# Shaping a minibinder against a DUF4468 protein

Our target was a DUF4468 domain-containing protein from the Chryseobacterium group, possibly just one domain of it.

Here is its sequence: MKKILLFAILISGLFSSQTANEFSLTKENGLTDYVVTETPNKTKEEIYKKTLDWINRTYQRADDVIQGQIENEYVRFQGVDKSSLCKNPNNNLIFTCIEIRYQIEISVKDGKYKFDVLETEQHNYMYPKFSSNPWMPLEYKFDKKGNVKPQKVSELPREYNRLNENLKDYILNGAETNVKNDW

And here is the starting design, a helical minibinder of 93 residues: SAVLAMLEALLAYVEDLGDDDNDDENKKIQEKLEEIINEAAKEYLKNKGTKKGDETLEILKDLAPISLFFDINYNKKMLKMALKFVIEKIKSQ

Predicted complex (target, then binder):
């Protein structure tokens, strides 16, 4: 639950080399908690505005996903990934995915932003029958070689990297106010 | 039914195991879960369009996420609880 992710965040914050270039999942550090992305020549106000615009474009009901914000400082939002942790049994009849809920906080400064994954949870398929909580901590283990078991869990940092690259591209190249509206 | 007998056998097997992570045990459990899902899929297809087919489809919908969940966490305690639930559901049909 939050404690596992919070513990990983605290451990990552204690290590002096906390600025990762991408999200990964390693035995030593767990899931990367944040990535700082350079956005040359962008003010914090511009980055913040484009981040809000990006959230509105990426999630169908942005008002429902935003969990907190301070203008020109940060925005925190919650999303659900429905497609990364999936299994297609040999019979091809039942394609099954585990929903992953995440909370992300984007903090902005002149020329850069921090993409901070505050929580990652998996849907508890035993809810409500055997649990009062529909969400549980993402559980995984590492083999002797340091690879995550099962390998499917490695799709999660790939999704966070995809989201962050999409945000970066939007901040640098998207939402031009001069786009023609000839319709 | 063959699916019920297979589920009961898997539950009995897992109940004889310790809850500790064991790669060989996990692989065997995963293989048995796949076998049960495949048998349920065969039974569904044979009975498609009938009440029995509908009941089998509901069991398949339970088993698929159980298998995926175990693939991620190898949690034998949760697996045993889930198997007992599905077994009881089948017996109540």
């Amino acid at each position: 639950m939050k404690k596992i992710l919070l513990f990983a965040i605290l451990i990552s914050g204690l290590f002096s080399s906390q600025t990762a270039n991408e999200f990964s999942l390693t035995k030593e550090n767990g899931l990367t908690d944040y990535v700082v992305t350079e956005t040359p020549n962008k003010t914090k106000e511009e980055i913040y505005k484009k981040t809000l615009d990006w959230i509105n474009r990426t999630y169908q009901r942005a008002d429902d996903v935003i969990q907190g914000q301070i203008e020109n400082e940060y925005v925190r939002f919650q999303g659900v990934d429905k497609s990364s942790l999936c299994k297609n049994p040999n019979n091809n009849l039942i394609f099954t995915c585990i929903e992953i809920r995440y909370q992300i906080e984007i903090s902005v400064k002149d020329g850069k932003y921090k993409f901070d994954v505050l929580e990652t949870e998996q849907h508890n398929y035993m809810y409500p029958k055997f649990s009062s909580n529909p969400w549980m901590p993402l559980e995984y283990k590492f083999d002797k070689k340091g690879n995550v078991k099962p390998q499917k869990v490695s799709e999660l940092p790939r999704e966070y990297n995809r989201l962050n690259e999409n945000l970066k591209d939007y901040i640098l190249n998207g939402a031009e106010t001069n786009v023609k509206n000839d319709w | 039914s063959a699916v019920l007998a297979m589920l009961e056998a898997l539950l009995a097997y897992v109940e004889d195991l310790g809850d500790d992570d064991n790669d060989d045990e996990n692989k065997k459990i995963q293989e048995k879960l796949e076998e049960i899902i495949n048998e349920a899929a065969k039974e569904y297809l044979k009975n498609k369009g009938t009440k029995k087919g509908d009941e089998t489809l509901e069991i398949l919908k339970d088993l698929a996420p159980i298998s995926l969940f175990f693939d991620i966490n190898y949690n034998k305690k949760m697996l045993k609880m889930a198997l007992k639930f599905v077994i009881e559901k089948i017996k109540s049909q």

The site on the target combined strands bearing K87, T96 and I98, a loop carrying L93 and I94, and a stretch from Y125 to F130, with K141, K149 and K152 adding positive charge. The binder laid helix 3 across the strands, flanked by helices 2 and 4.

Nothing here was measured: the structures were predicted, and each substitution's effect was inferred from how a model rated the interface. A script chose the substitutions, each time altering the best design so far, which I'll call the working design.

## Hydrophobic contacts across the helices

The first design tried L68M with I72M, and predicted binding dropped sharply. Both sat on helix 3, where L68 had nestled against the target's C86, K87 and T96 through I98, and I72 against its L85, P150 and V153. The model could no longer place the binder reliably. Flexible methionines may have fitted less snugly than branched side chains, though this pair couldn't tell us which mattered.

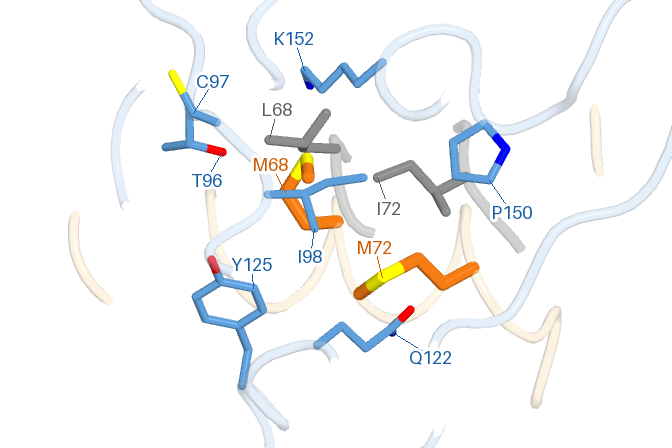
L68M and I72M near the target's T96, I98 and P150, with old side chains gray, new ones orange and target residues blue. These views use one predicted model apiece and draw its polar contacts as dashes; the text goes by what most predictions agree on, which may be fewer bonds.

With L45V, on helix 2, the binder was predicted to bind less readily. The leucine had rested on the target's L93, and with valine the binder's position became uncertain. Valine is shorter and less suited to helices, and either could have contributed.

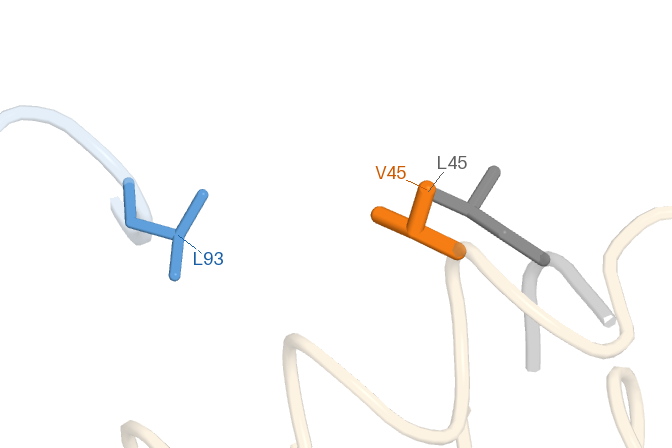
L45V beside the target's L93.

In the M78T variant, modelled recognition of the target was much poorer. This helix 4 methionine had leaned on the target's M126. No dependable complex emerged with threonine, perhaps because a short, polar side chain couldn't replace that hydrophobic contact. The starting sequence remained our working design.

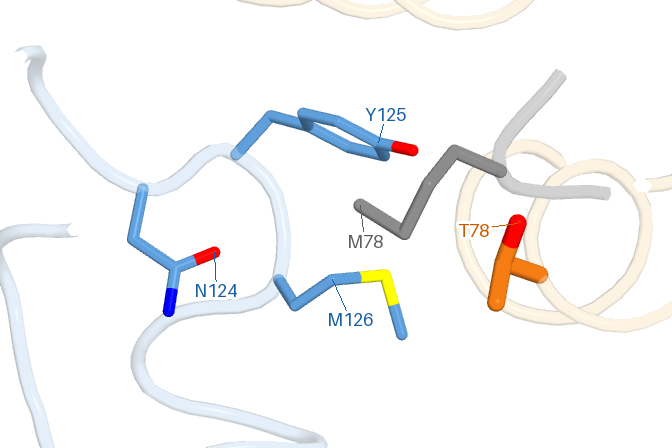
M78T near the target's N124, Y125 and M126.

## Around the rim

Next came N38D with A82S, and binding rose, according to the model. On helix 2, the asparagine had grazed the target's N90 and N91, while the aspartate grazed only N91. On helix 4, the alanine had lain against the target's Y125, whereas the serine just brushed its M126. Elsewhere, binder Y44 gained contact with target L93, and binder F69 with target I98. A subtle reseating may explain the gain, but neither substitution can take the credit alone. Both entered the working design.

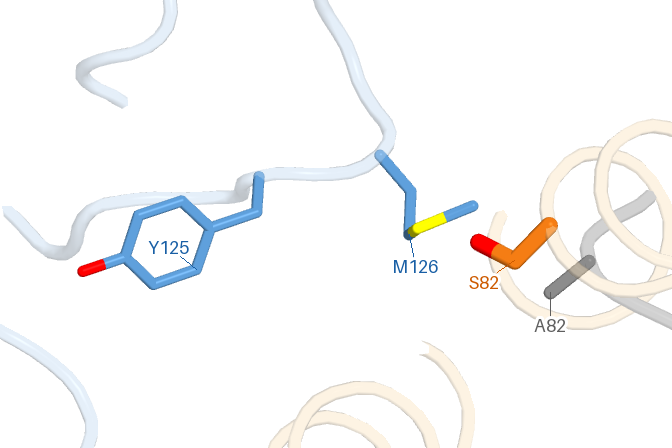
A82S near the target's Y125 and M126.

Given N73L, the binder was expected to bind far less readily. This helix 3 asparagine had touched the target's E139, and leucine left the model without a clear placement. Presumably a side chain unable to form hydrogen bonds suited this polar spot badly.

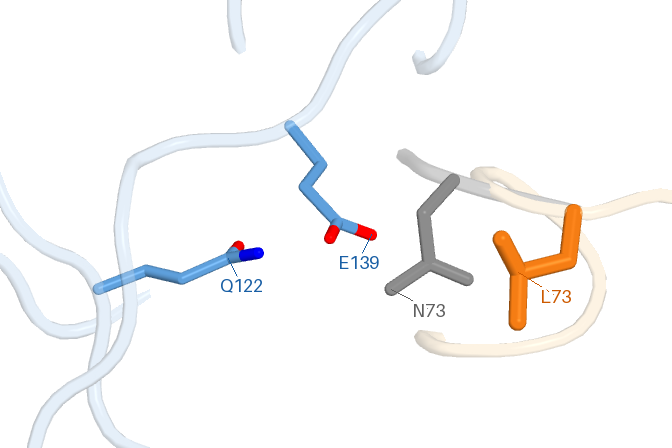
N73L near the target's Q122 and E139.

In the D21P variant, predicted recognition was much poorer. The aspartate, in a binder loop, had formed a salt bridge with the target's K141. Proline removed the charge and restricted the backbone, and either might explain why no trustworthy complex formed. Neither N73L nor D21P was kept.

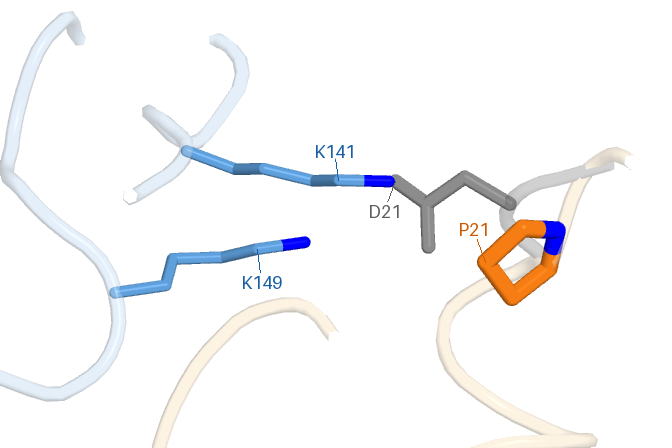
D21P, laid onto the earlier design's pose, near the target's K141 and K149.

## Helix 3 and its neighbors

Another design tried L68I with M78L, and modelled binding fell steeply. Binder L68 had spanned the target's strands and reached K152, but isoleucine met only I98 and P150. Binder M78 had lightly touched the target's N124 and M136, while leucine found no lasting partner. The whole binder shifted, and its D23 and E34 lost salt bridges to target K149 and K87, although D71 gained one to K149. Isoleucine's branch near the backbone may have fitted poorly, but the substitutions weren't separated.

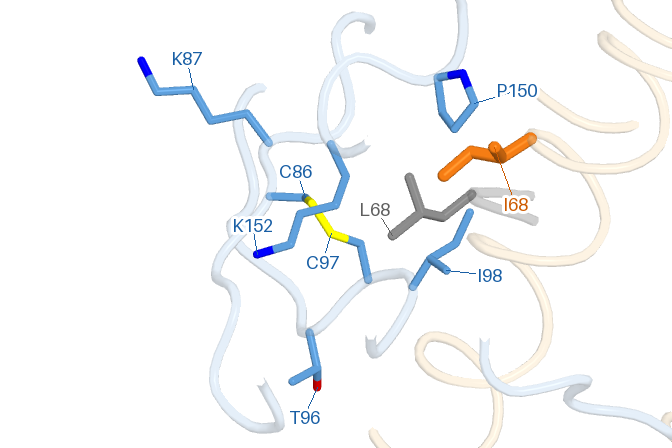
L68I among the target's C86, K87, T96, I98 and P150.

Carrying Y44W and F69L, the binder was predicted to engage the target far less readily. Its Y44, on helix 2, had covered target L93, and its F69, on helix 3, had lain among target I98, Q122 and M136. The model found no convincing arrangement. Extra bulk at 44 or the lost ring at 69 could have been responsible, and this pair, like the previous one, was dropped.

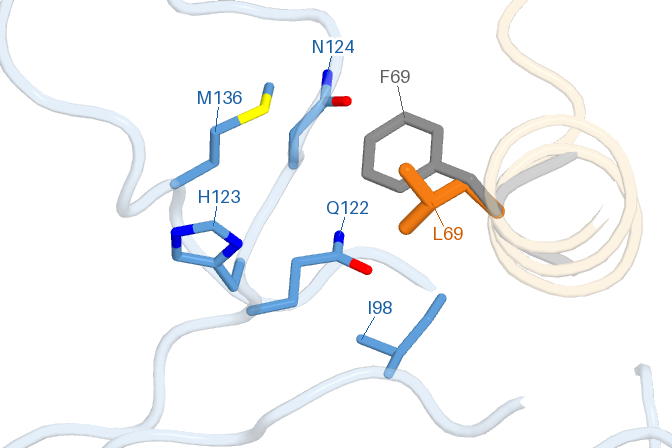
F69L, laid onto the earlier design's pose, near the target's I98, Q122 and M136.

In the P65Q variant, computed recognition was better. The helix 3 proline had only skimmed the target's T96 and Y125. Glutamine hydrogen-bonded to T96 and settled against Y125, plausibly because it offered both reach and a polar tip. Binder N73 lost touch with target E139, so that particular contact seemed dispensable. P65Q joined the working design.

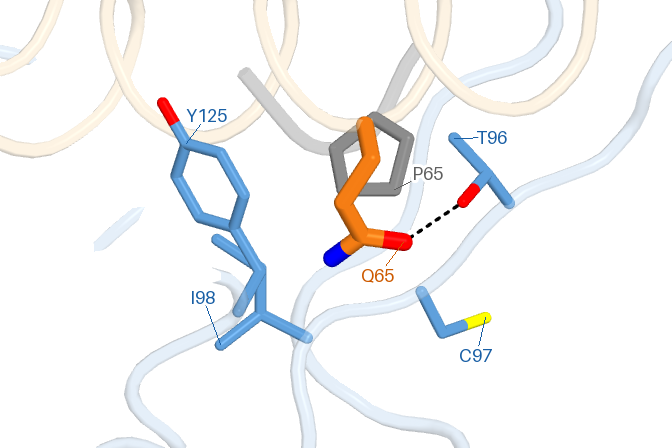
P65Q near the target's T96, C97 and Y125.

Then came D71E, also on helix 3, and predicted binding rose. Aspartate had formed a salt bridge with the target's K87. Glutamate kept it, added one to K152 and lay against P150, suggesting that an extra methylene let the same charge reach both lysines. Nearby, binder D62 gained a hydrogen bond to target Y125, and binder I66 moved from Y125 to M126. D71E was carried forward too.

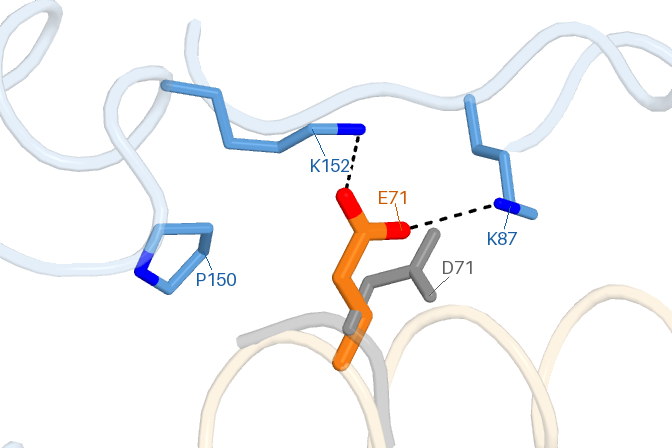
D71E with the target's K87, P150 and K152.

## The L93 loop and the surface around I98

With L45E and L68R together, the binder was expected to bind much less readily. Both leucines had made hydrophobic contacts, one with the target's L93 and the other with its strands, and the charged replacements gave no reliable complex. Burying charge is costly, and arginine would also have been near the target's K87, but we can't apportion the loss.

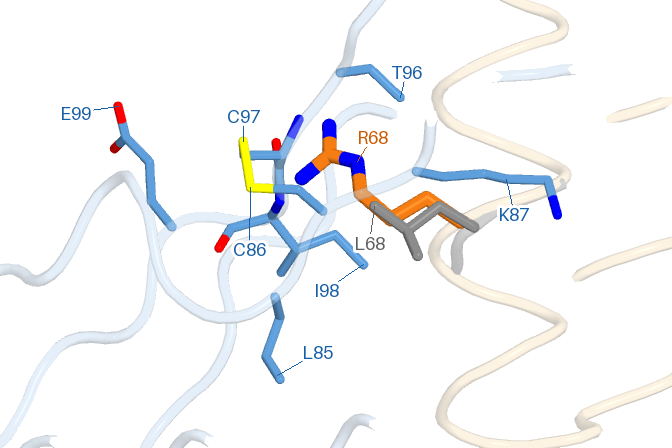
L68R, laid onto the earlier design's pose, near the target's C86, K87, T96 and I98.

In the variant with I72M alone, modelled recognition was far poorer. By now the isoleucine rested only on the target's K152, whereas methionine also reached L85, I98 and P150. So touching more of the target didn't guarantee a better prediction. Binder L68 lost contact with target C86, and binder D62 its hydrogen bond to target Y125. Methionine may have nudged helix 3 out of place, though the contacts don't settle it.

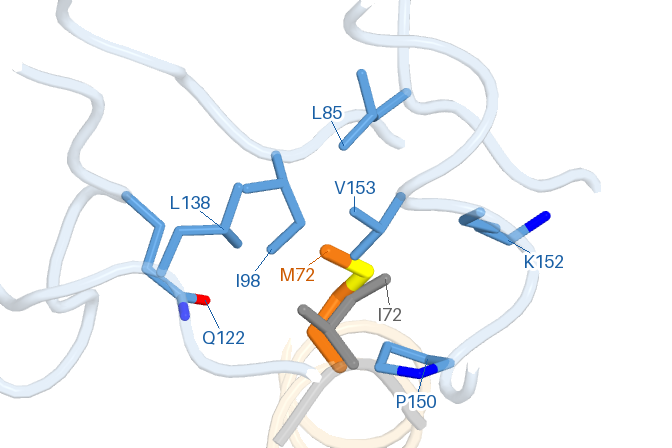
I72M near the target's L85, I98, P150 and K152.

A further design tried L45F, and binding held about steady, per the model. Phenylalanine sat on the target's L93, as leucine had. Together with the valine result, that suggested a need for hydrophobic reach, with room to spare. Binder D62 and Q65 lost hydrogen bonds to target Y125 and the C97 backbone, while binder I66 and F69 gained contact with Y125. The working design kept leucine.

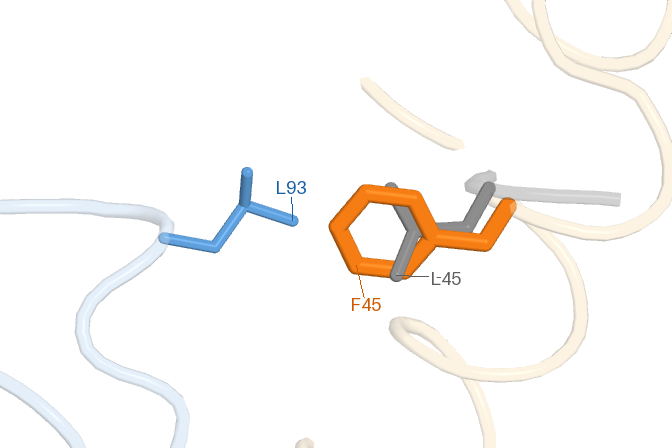
L45F beside the target's L93.

With D62G and F69M, the binder was predicted to bind far less readily. On helix 3, the aspartate had hydrogen-bonded to the target's Y125, while glycine merely brushed its M126. Methionine kept the phenylalanine's contacts with target I98 and N124 but lost Q122 and M136. Binder N73 also lost hydrogen bonds to target Q122 and K141. Glycine may have loosened the helix, or methionine may have underfilled the ring's place. Neither was kept.

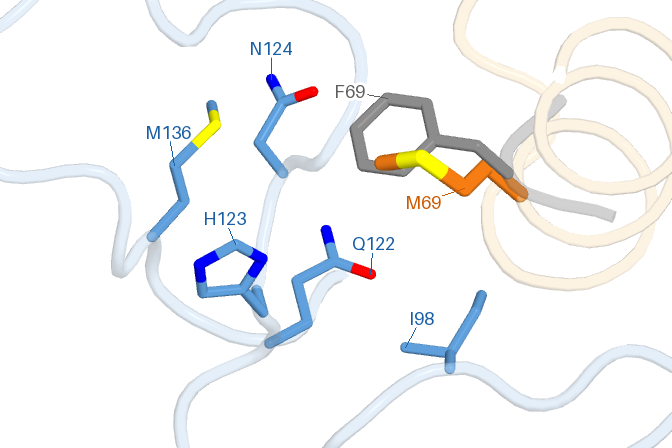
F69M near the target's I98, Q122, N124 and M136.

## Helix 4 beside F130

In the M81I variant, predicted recognition was essentially intact. Isoleucine lay against the target's F130 just as methionine had, so side-chain shape seemed to matter little here. The working design stayed as it was.

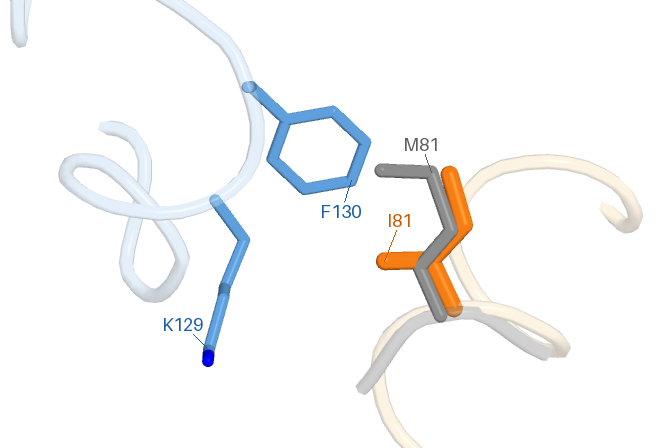
M81I near the target's K129 and F130.

The script also tried M81Q, and computed binding held roughly steady. Glutamine gave up the target's F130 and only grazed M126, while binder D21 regained its salt bridge to target K141 and binder M78 met target M136. Either these compensated, or the F130 contact was worth little. Methionine stayed.

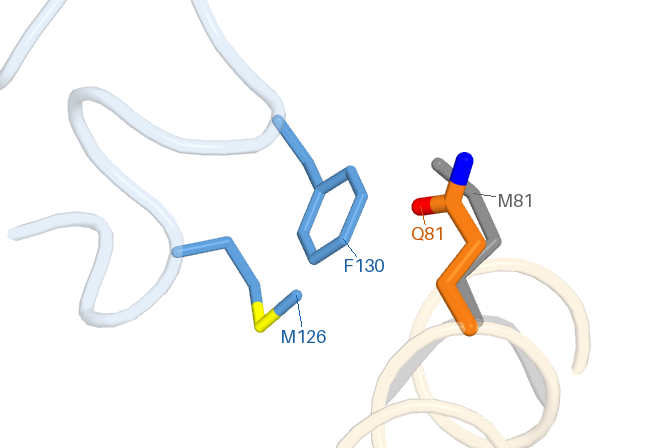
M81Q near the target's M126 and F130.

## The interface as a whole

The best design carried N38D, P65Q, D71E and A82S. It was predicted to bind far better than the start, with a confidently modelled interface.

Here is its sequence: SAVLAMLEALLAYVEDLGDDDNDDENKKIQEKLEEIIDEAAKEYLKNKGTKKGDETLEILKDLAQISLFFEINYNKKMLKMSLKFVIEKIKSQ

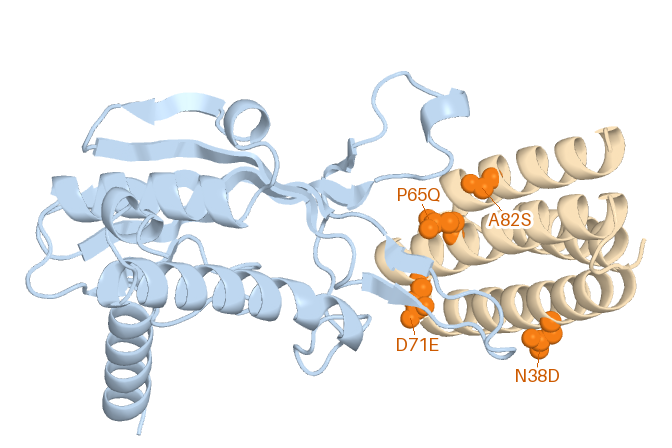
The final complex, with the target pale blue, the binder pale orange and side chains differing from the start shown as orange spheres.

So what did this target want? The predictions favored an interface carried by binder helix 3, with isoleucine at 72, glutamine at 65 to hydrogen-bond with target T96, and glutamate at 71 to span target K87 and K152. They also favored keeping binder L68 and F69 over the target's I98, although those positions were only ever changed alongside others.

Around that center, the binder was predicted to do best with a polar asparagine at 73, aspartate at 21 near the target's lysines, methionine at 78, and leucine or phenylalanine at 45 to reach target L93. Binder position 81 was forgiving. The predictions argued against shortening the side chains at 45 and 78, putting leucine at 73 or proline at 21, and trading the isoleucine at 72 for methionine, even where it touched more of the target.